Minibinder design against a Bacteroidota PepSY-like protein

The target was a beta-lactamase-inhibitor-like, PepSY-like domain-containing protein from Bacteroidota, and the sequence used may represent one domain of it.

Target sequence: MNDKKNILIILLLISSFCFSQSLDRKTISKKHEINRSIEPEVRGIEVKNIIYYIENDLQTLKAFEKGKVKWETNVIKILGKPKIGKPEIRALQYNNLTITISYGKHDFAVVNIETGEIKFHGAD

The starting design was a 66-residue minibinder: QEEKRFRARFYYNAALAYLRQGGKSEYYDADYIKKKLIKAYEKYKKYLPDEEVEAIRKLIEEVKKL

Here is the predicted structure of the unmutated complex.
């Protein structure tokens, strides 16, 4: 009677767990930048023992310090969908105090590396 | 100045990917890439190392063939 319900519950739990545990260290680079058009396998960077990682939804940037989430920023939720292009982070660069990102076709934003606060920085 | 370098490199990489994929892109056509790469070169070349400026110039010549 409850076998299908239990299997569904287990699948939901597994999906939630896998989603929240999306960090893949094989996709972490020591470079200070990501460009998904050039190196689509790279999803994160490690700088000064902090990992900055683009989540599986391609819309959220997370910072991990010692295996714990330091901050989490959903670019699309906060700034809105780009006017043109997929609502996805396409590139980023670490600049000591900030991370500059591109999303959509030609939208740009700047993220504070300590807090994850984000500001829109223009569109082309 | 780092943001300006990022934008120049972004369009360089977009053009490079466009060429590697045989002129296929869900975001761009040839005229758009050409225009943006040239604009980025002219506006931002003073913020880039000489070798990157030369790489962008060479890529512009390749994109013009499209």
């Amino acid at each position: 009677m409850n076998d299908k319900k239990n299997i569904l519950i287990i699948l939901l739990l597994i999906s939630s767990f896998c989603f929240s545990q999306s960090l893949d260290r094989k996709t972490i680079s020591k470079k200070h930048e990501i460009n998904r058009s050039i190196e689509p396998e790279v999803r994160g960077i490690e700088v000064k023992n902090i990992i900055y990682y683009i989540e599986n939804d391609l819309q959220t940037l997370k910072a991990f310090e010692k295996g714990k989430v330091k901050w989490e920023t959903n670019v699309i939720k906060i700034l809105g969908k780009p006017k043109i292009g997929k609502p996805e982070i396409r590139a980023l660069q670490y600049n000591n105090l900030t991370i500059t990102i591109s999303y959509g076709k030609h939208d740009f934003a700047v993220v504070n590396i300590e807090t994850g606060e984000i500001k829109f920085h223009g569109a082309d | 100045q780092e943001e300006k370098r990022f934008r120049a490199r972004f369009y360089y990489n977009a053009a490079l990917a466009y060429l590697r994929q045989g002129g296929k892109s869900e975001y761009y056509d040839a005229d758009y890439i050409k225009k943006k790469l040239i604009k980025a070169y002219e506006k931002y070349k003073k913020y880039l190392p000489d070798e990157e400026v030369e790489a962008i110039r060479k890529l512009i010549e390749e994109v013009k063939k499209l």

The site lay across strands and their adjoining loops. The strands contributed target residues E33, N35, R90 to Q93, N95, T100 to S102, F108, V110, H121 and G122, and the loops added R36 to I38, K86, E88, K105, H106, A123 and D124. The binder faced them with its first helix, a loop and part of its second helix.

Every structure and effect on binding described here was computed, not measured. Each trial applied mutations to the template, the best design at that point, and was compared with it.

The first trial was Y28L, in the binder's loop. The tyrosine lay against target R90 and K105, hydrogen bonding to R90 and to the K105 backbone. In the calculation, the change looked like a downgrade, and the variant could not be placed reliably on the target. Leucine has neither the hydroxyl nor the flat ring, and probably suited these long, basic side chains less well.

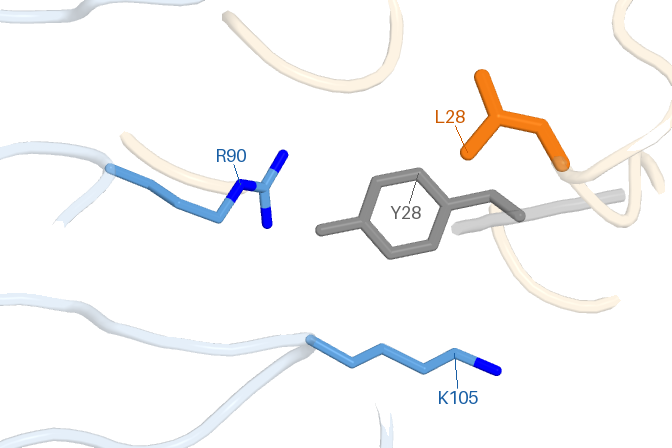
Y28L laid onto the template's pose beside target R90 and K105, with the old side chain in gray, the new one in orange and target residues in blue. Here and below, any dashes link polar atoms that lie close in one sampled model; some don't hold up in repeat predictions, and the text doesn't count them.

Trial 2 made F6A in the first helix, where the phenylalanine nestled among target A91, L92, Q93, T100, I101, S102 and F108. With alanine there, affinity was predicted to fall. No dependable binding mode emerged, plausibly because a methyl group left most of that strand surface uncovered.

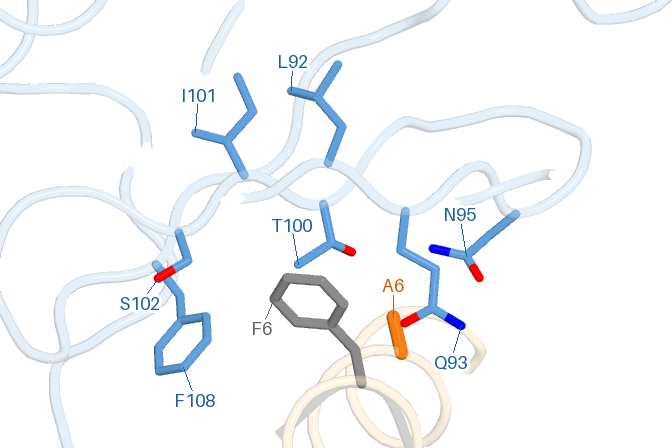
F6A with target L92, Q93, T100, I101, S102 and F108.

Trial 3 tested F10M, one helical turn along, where the ring touched target R90, S102 and F108. The variant ranked below the template, and its position on the target was uncertain. Methionine is hydrophobic but flexible, so the result suggested that the rigid aromatic shape mattered here.

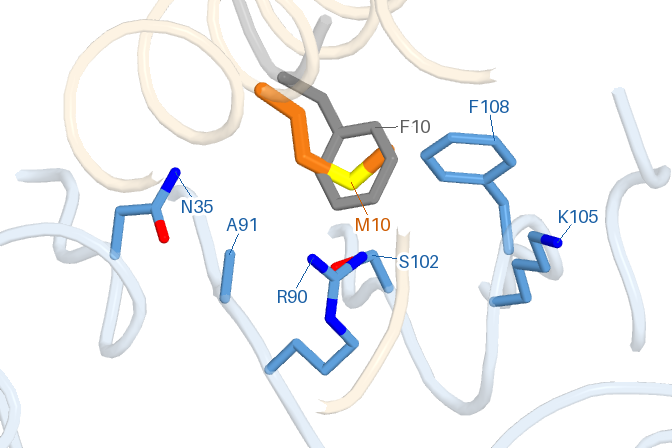
F10M near target R90, A91, S102 and F108.

In trial 4, N13M replaced a first-helix asparagine that rested against target N35 and I38. Relative to the template, the modelled association was essentially unchanged. Methionine kept the I38 contact but not the one with N35, and extra hydrophobic length apparently offered no net benefit. The mutation was not kept.

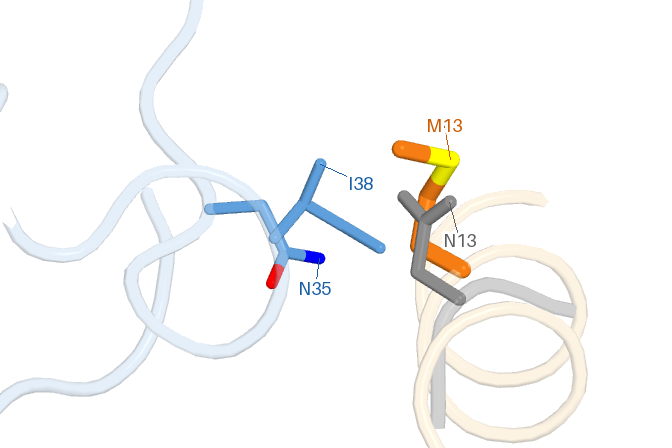
N13M beside target N35 and I38.

Trial 5 introduced K4Y near the start of the first helix, where the lysine had no persistent contact with the target. Computationally this came out as an upgrade, and it became the template. The tyrosine made no lasting contact either, although binder R9 gained a hydrogen bond to target Q93. The effect may have been indirect, as the contacts at position 4 did not explain it.

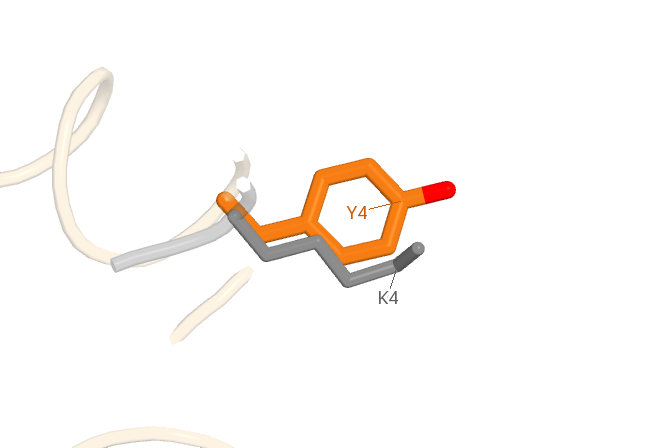
K4Y, with no target residue close enough to be drawn.

Trial 6 combined F6L/F10L, replacing the rings that covered the strands around target S102 and F108. A binder carrying both leucines was expected to bind more weakly, and it found no convincing pose. The two effects could not be separated, but the result agreed with the earlier trials in suggesting that this surface preferred rings to aliphatic side chains.

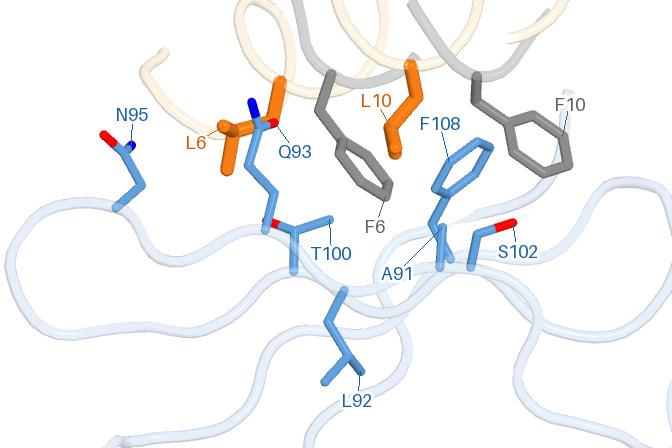
F6L/F10L facing target A91, Q93, T100, S102 and F108.

Trial 7 was R9Y, at the first-helix arginine that now hydrogen bonded to target Q93. The comparison favored the template. The tyrosine only grazed Q93, while binder Y11 picked up a contact with target H106. A stiff ring was probably less able than a flexible arginine to reach the glutamine's amide.

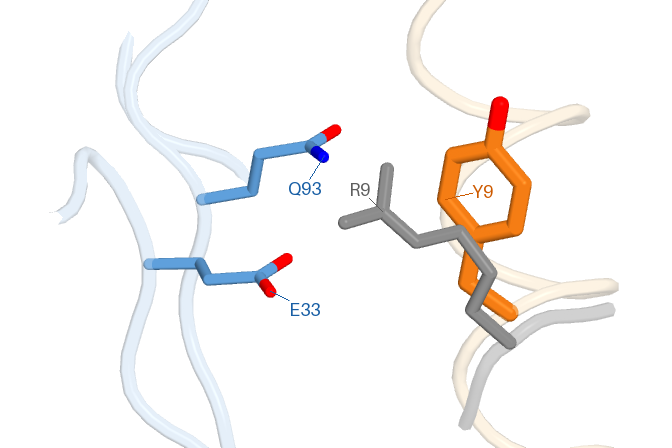
R9Y near target E33 and Q93.

Trial 8 moved to the second helix with K36F. The lysine donated a hydrogen bond to the backbone of target D124. The mutation weakened the predicted association and left the binder's placement unresolved. Phenylalanine cannot make that bond, which may have contributed.

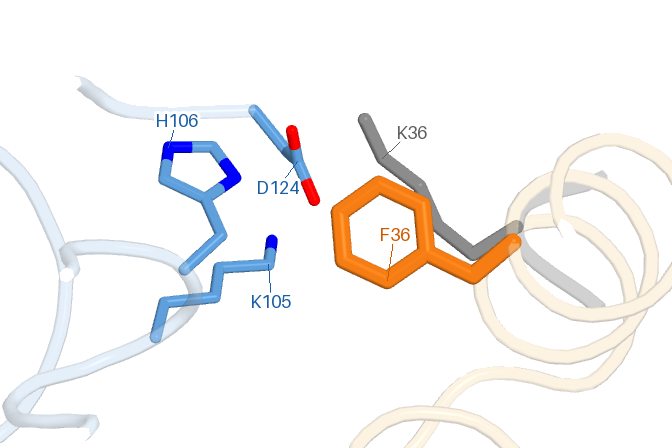
K36F laid onto the template's pose near target K105, H106 and D124.

Trial 9 returned to the asparagine beside target N35 and I38, this time with N13K. It looked like a large upgrade in the calculation and was adopted. The lysine kept the I38 contact and formed a salt bridge with target E33. Elsewhere, binder R7 came against target G122 and binder Y32 against target H106, while the hydrogen bonds from binder R7 to the target H121 backbone and from binder R9 to target Q93 disappeared. Since the similarly long methionine had made no difference, the positive charge was the likely source of the gain.

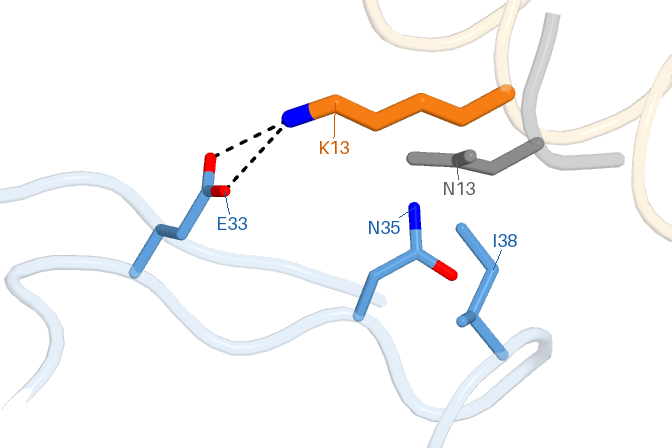
N13K with target E33, N35 and I38.

Trial 10 made R7P in the first helix. The arginine touched target F108, H121 and G122, hydrogen bonded to H121 and formed a salt bridge with D124. With proline in its place, predicted affinity dropped sharply. Only the F108 contact survived at this position. Binder Y11 also lost its hold on target D124 and binder F10 its contact with target R90, though binder K36 now touched D124. Proline removes the charge and tends to distort a helix, and both probably counted.

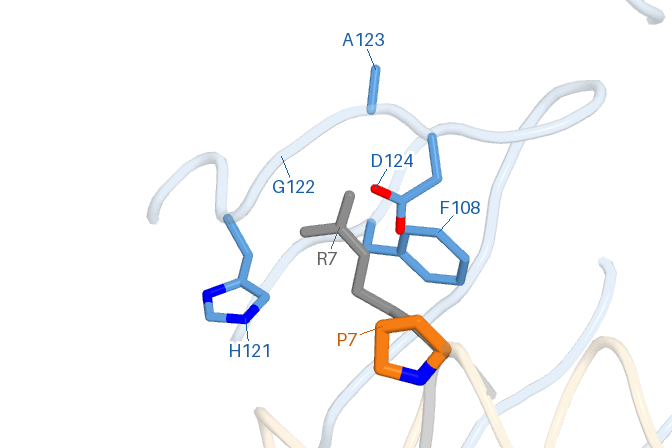
R7P near target F108, H121, G122 and D124.

Trial 11 tested K36Y. In this template the lysine lay against target H106 as well as bonding to the D124 backbone. The variant ranked far below the template, with no trustworthy pose. As with phenylalanine, the rest of this design apparently could not compensate for exchanging the lysine for a ring.

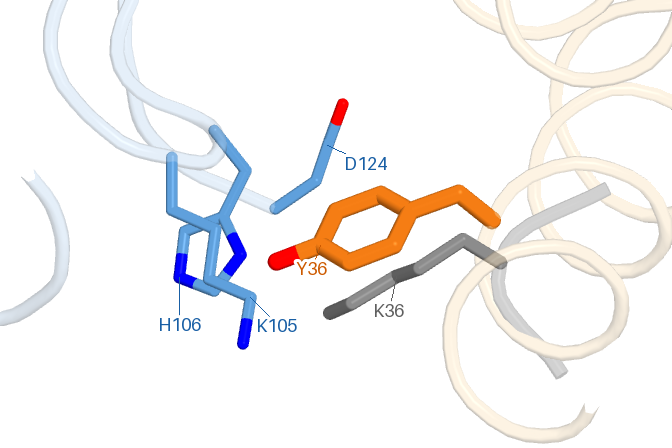
K36Y laid onto the template's pose beside target K105, H106 and D124.

Trial 12 paired R7K/E26H. Binder R7 bridged target F108, H121, G122 and D124, while E26, in the loop, formed a salt bridge with target K86 but sat near the like-charged E88. Relative to the template, modelled binding was much weaker. K7 retained the F108 contact and D124 salt bridge but lost H121 and G122, and H26 made no stable contact. Binder Y4, Y32 and K43 lost interactions with target H121, H106 and D124, respectively, while binder R20 gained a hydrogen bond to the target I38 backbone. Either mutation could have been responsible, since each gave up polar contacts.

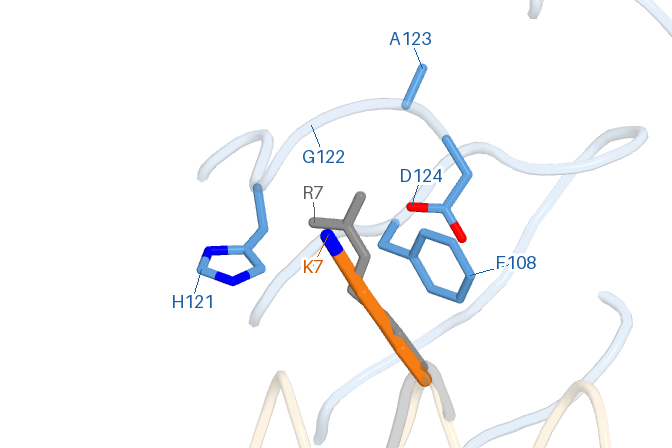
The R7K mutation near target F108, H121, G122 and D124.

Trial 13 was R7Q/F10Q, changing the same arginine together with the ring that now touched target R90, A91, S102 and F108. The computed result was a severe downgrade, and no reliable complex was obtained. Glutamine offers neither a charge for target D124 nor a broad nonpolar face for the strands, though the share of each loss was unknown.

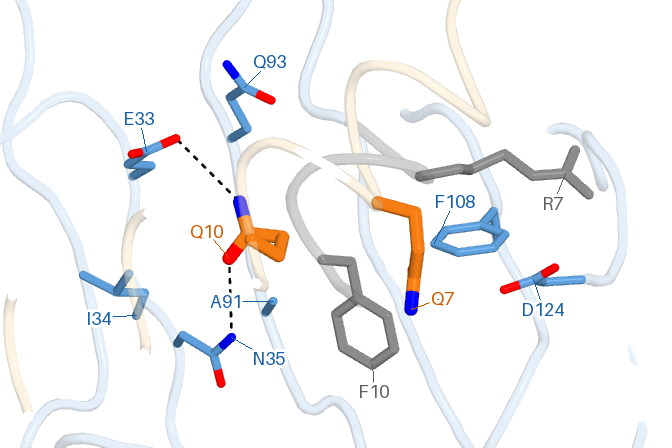
R7Q/F10Q with nearby target residues, including N35, A91, F108 and D124.

Trial 14 made E3T at the start of the first helix, where the glutamate rested against target V110 and H121. With threonine, affinity was expected to decline. The new side chain touched target T100 and H121 and hydrogen bonded to H121, but the V110 contact was gone, as was that between binder R7 and target G122. The new hydrogen bond apparently did not make up for the shorter reach.

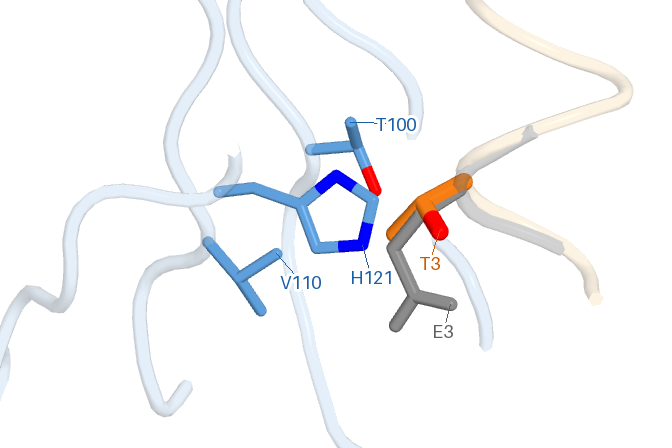
E3T with target T100, V110 and H121.

Trial 15 combined R7Y/Y11K. Both original side chains touched target F108 and engaged D124, the arginine through a salt bridge and the tyrosine through a hydrogen bond. This variant placed far behind the template and had no well-defined pose. A positive charge and a tyrosine were still present, so their arrangement probably mattered, although neither mutation was tested alone.

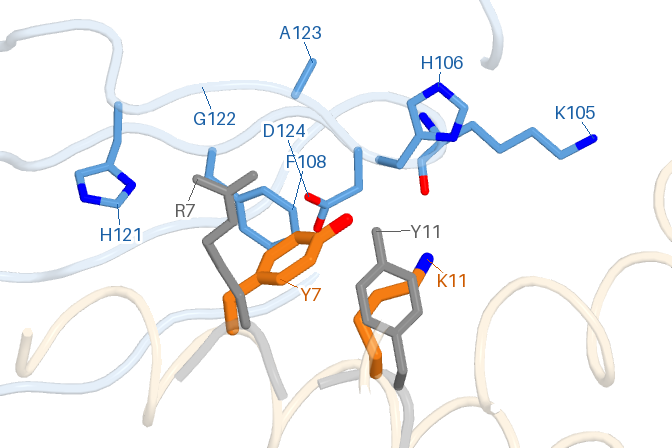
R7Y/Y11K laid onto the template's pose near target H106, F108, H121 and D124.

Trial 16 tested Y4S. In the current template, this tyrosine had come to lie against target H121. The mutation greatly weakened the predicted association. Serine made no lasting contact, binder Y32 lost its packing against target H106, and binder K43 lost its salt bridge to target D124. Binder R7 shifted its hydrogen bond to the backbone of target H121, and binder Y28 gained one to the target K105 backbone. With tyrosine favored over both lysine and serine, the ring seemed to help seat this end of the helix.

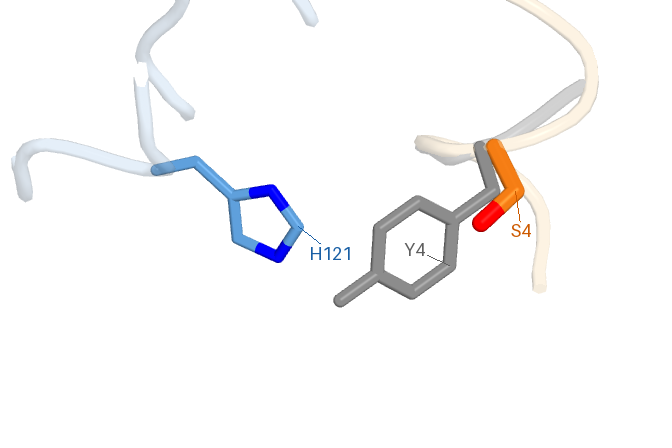
Y4S beside target H121.

Trial 17 joined A14N/K36Y. The first-helix alanine had no consistent target contact, while the lysine touched target H106 and bonded to the D124 backbone. In the calculation the pair looked like an upgrade, and both were carried forward. N14 hydrogen bonded to target N35, and Y36 lay against target H106 and D124. Binder R7 gained packing with D124 and a bond to the target H121 backbone, and binder A17 reached target I38. The contact of binder R7 with target G122 and the binder K43 salt bridge were lost.

K36Y alone had fared far worse on the same template, so A14N made the difference in that background, perhaps by steadying a pose in which the ring could fit. A14N was not tried alone, so whether Y36 added anything remained open.

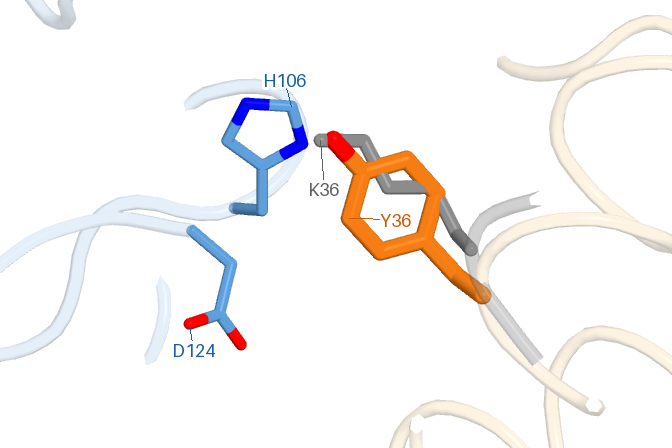
The K36Y mutation with target H106 and D124.

Trial 18 made Y27V in the loop, where the tyrosine by now touched only target R90. With valine there, predicted affinity held about steady, and the template was retained. Valine kept the R90 contact, and its backbone hydrogen bonded to target K105. The ring at this position therefore seemed dispensable.

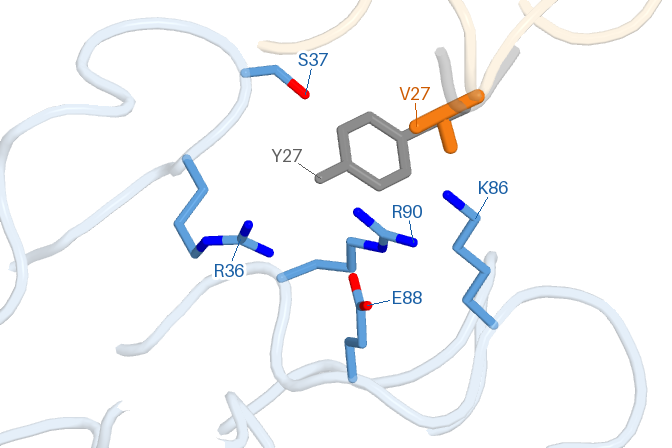
Y27V near target S37, K86, E88 and R90.

The best design overall came from trial 17 and carried K4Y/N13K/A14N/K36Y. It ranked far above the starting design, with a confidently predicted interface.

Final sequence: QEEYRFRARFYYKNALAYLRQGGKSEYYDADYIKKYLIKAYEKYKKYLPDEEVEAIRKLIEEVKKL

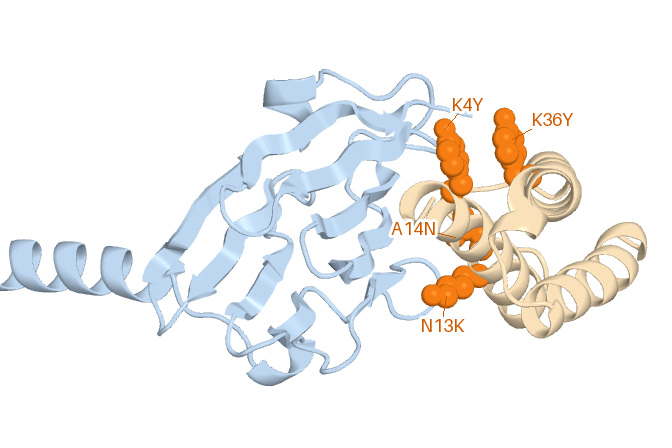
The final complex, with the target in pale blue, the binder in pale orange and the side chains that differ from the start as orange spheres.

Taken together, the predictions favored an aromatic core in the binder's first helix, with F6 and F10 covering the strands around target A91, S102 and F108. Beside it, they favored binder R7 reaching target H121 and D124, with Y11 also bonding to D124, although Y11 was only changed alongside R7. At the start of that helix, they preferred the ring of Y4 and the long side chain of E3 against target H121. Farther along, they rewarded a positive charge at binder position 13 for target E33 and, in combination with Y36, an asparagine at 14 for target N35. In the loop, binder Y28 was preferred to leucine against target R90, while position 27 tolerated valine.

The predictions argued against small or aliphatic replacements for the two phenylalanines, proline at 7, a small side chain at 4, threonine at 3 and tyrosine at 9. Every variant that gave up R7 ranked far lower, though most carried a second mutation. A ring at 36 was disfavored on its own and accepted only as tyrosine together with N14, so those two residues were best kept as a pair.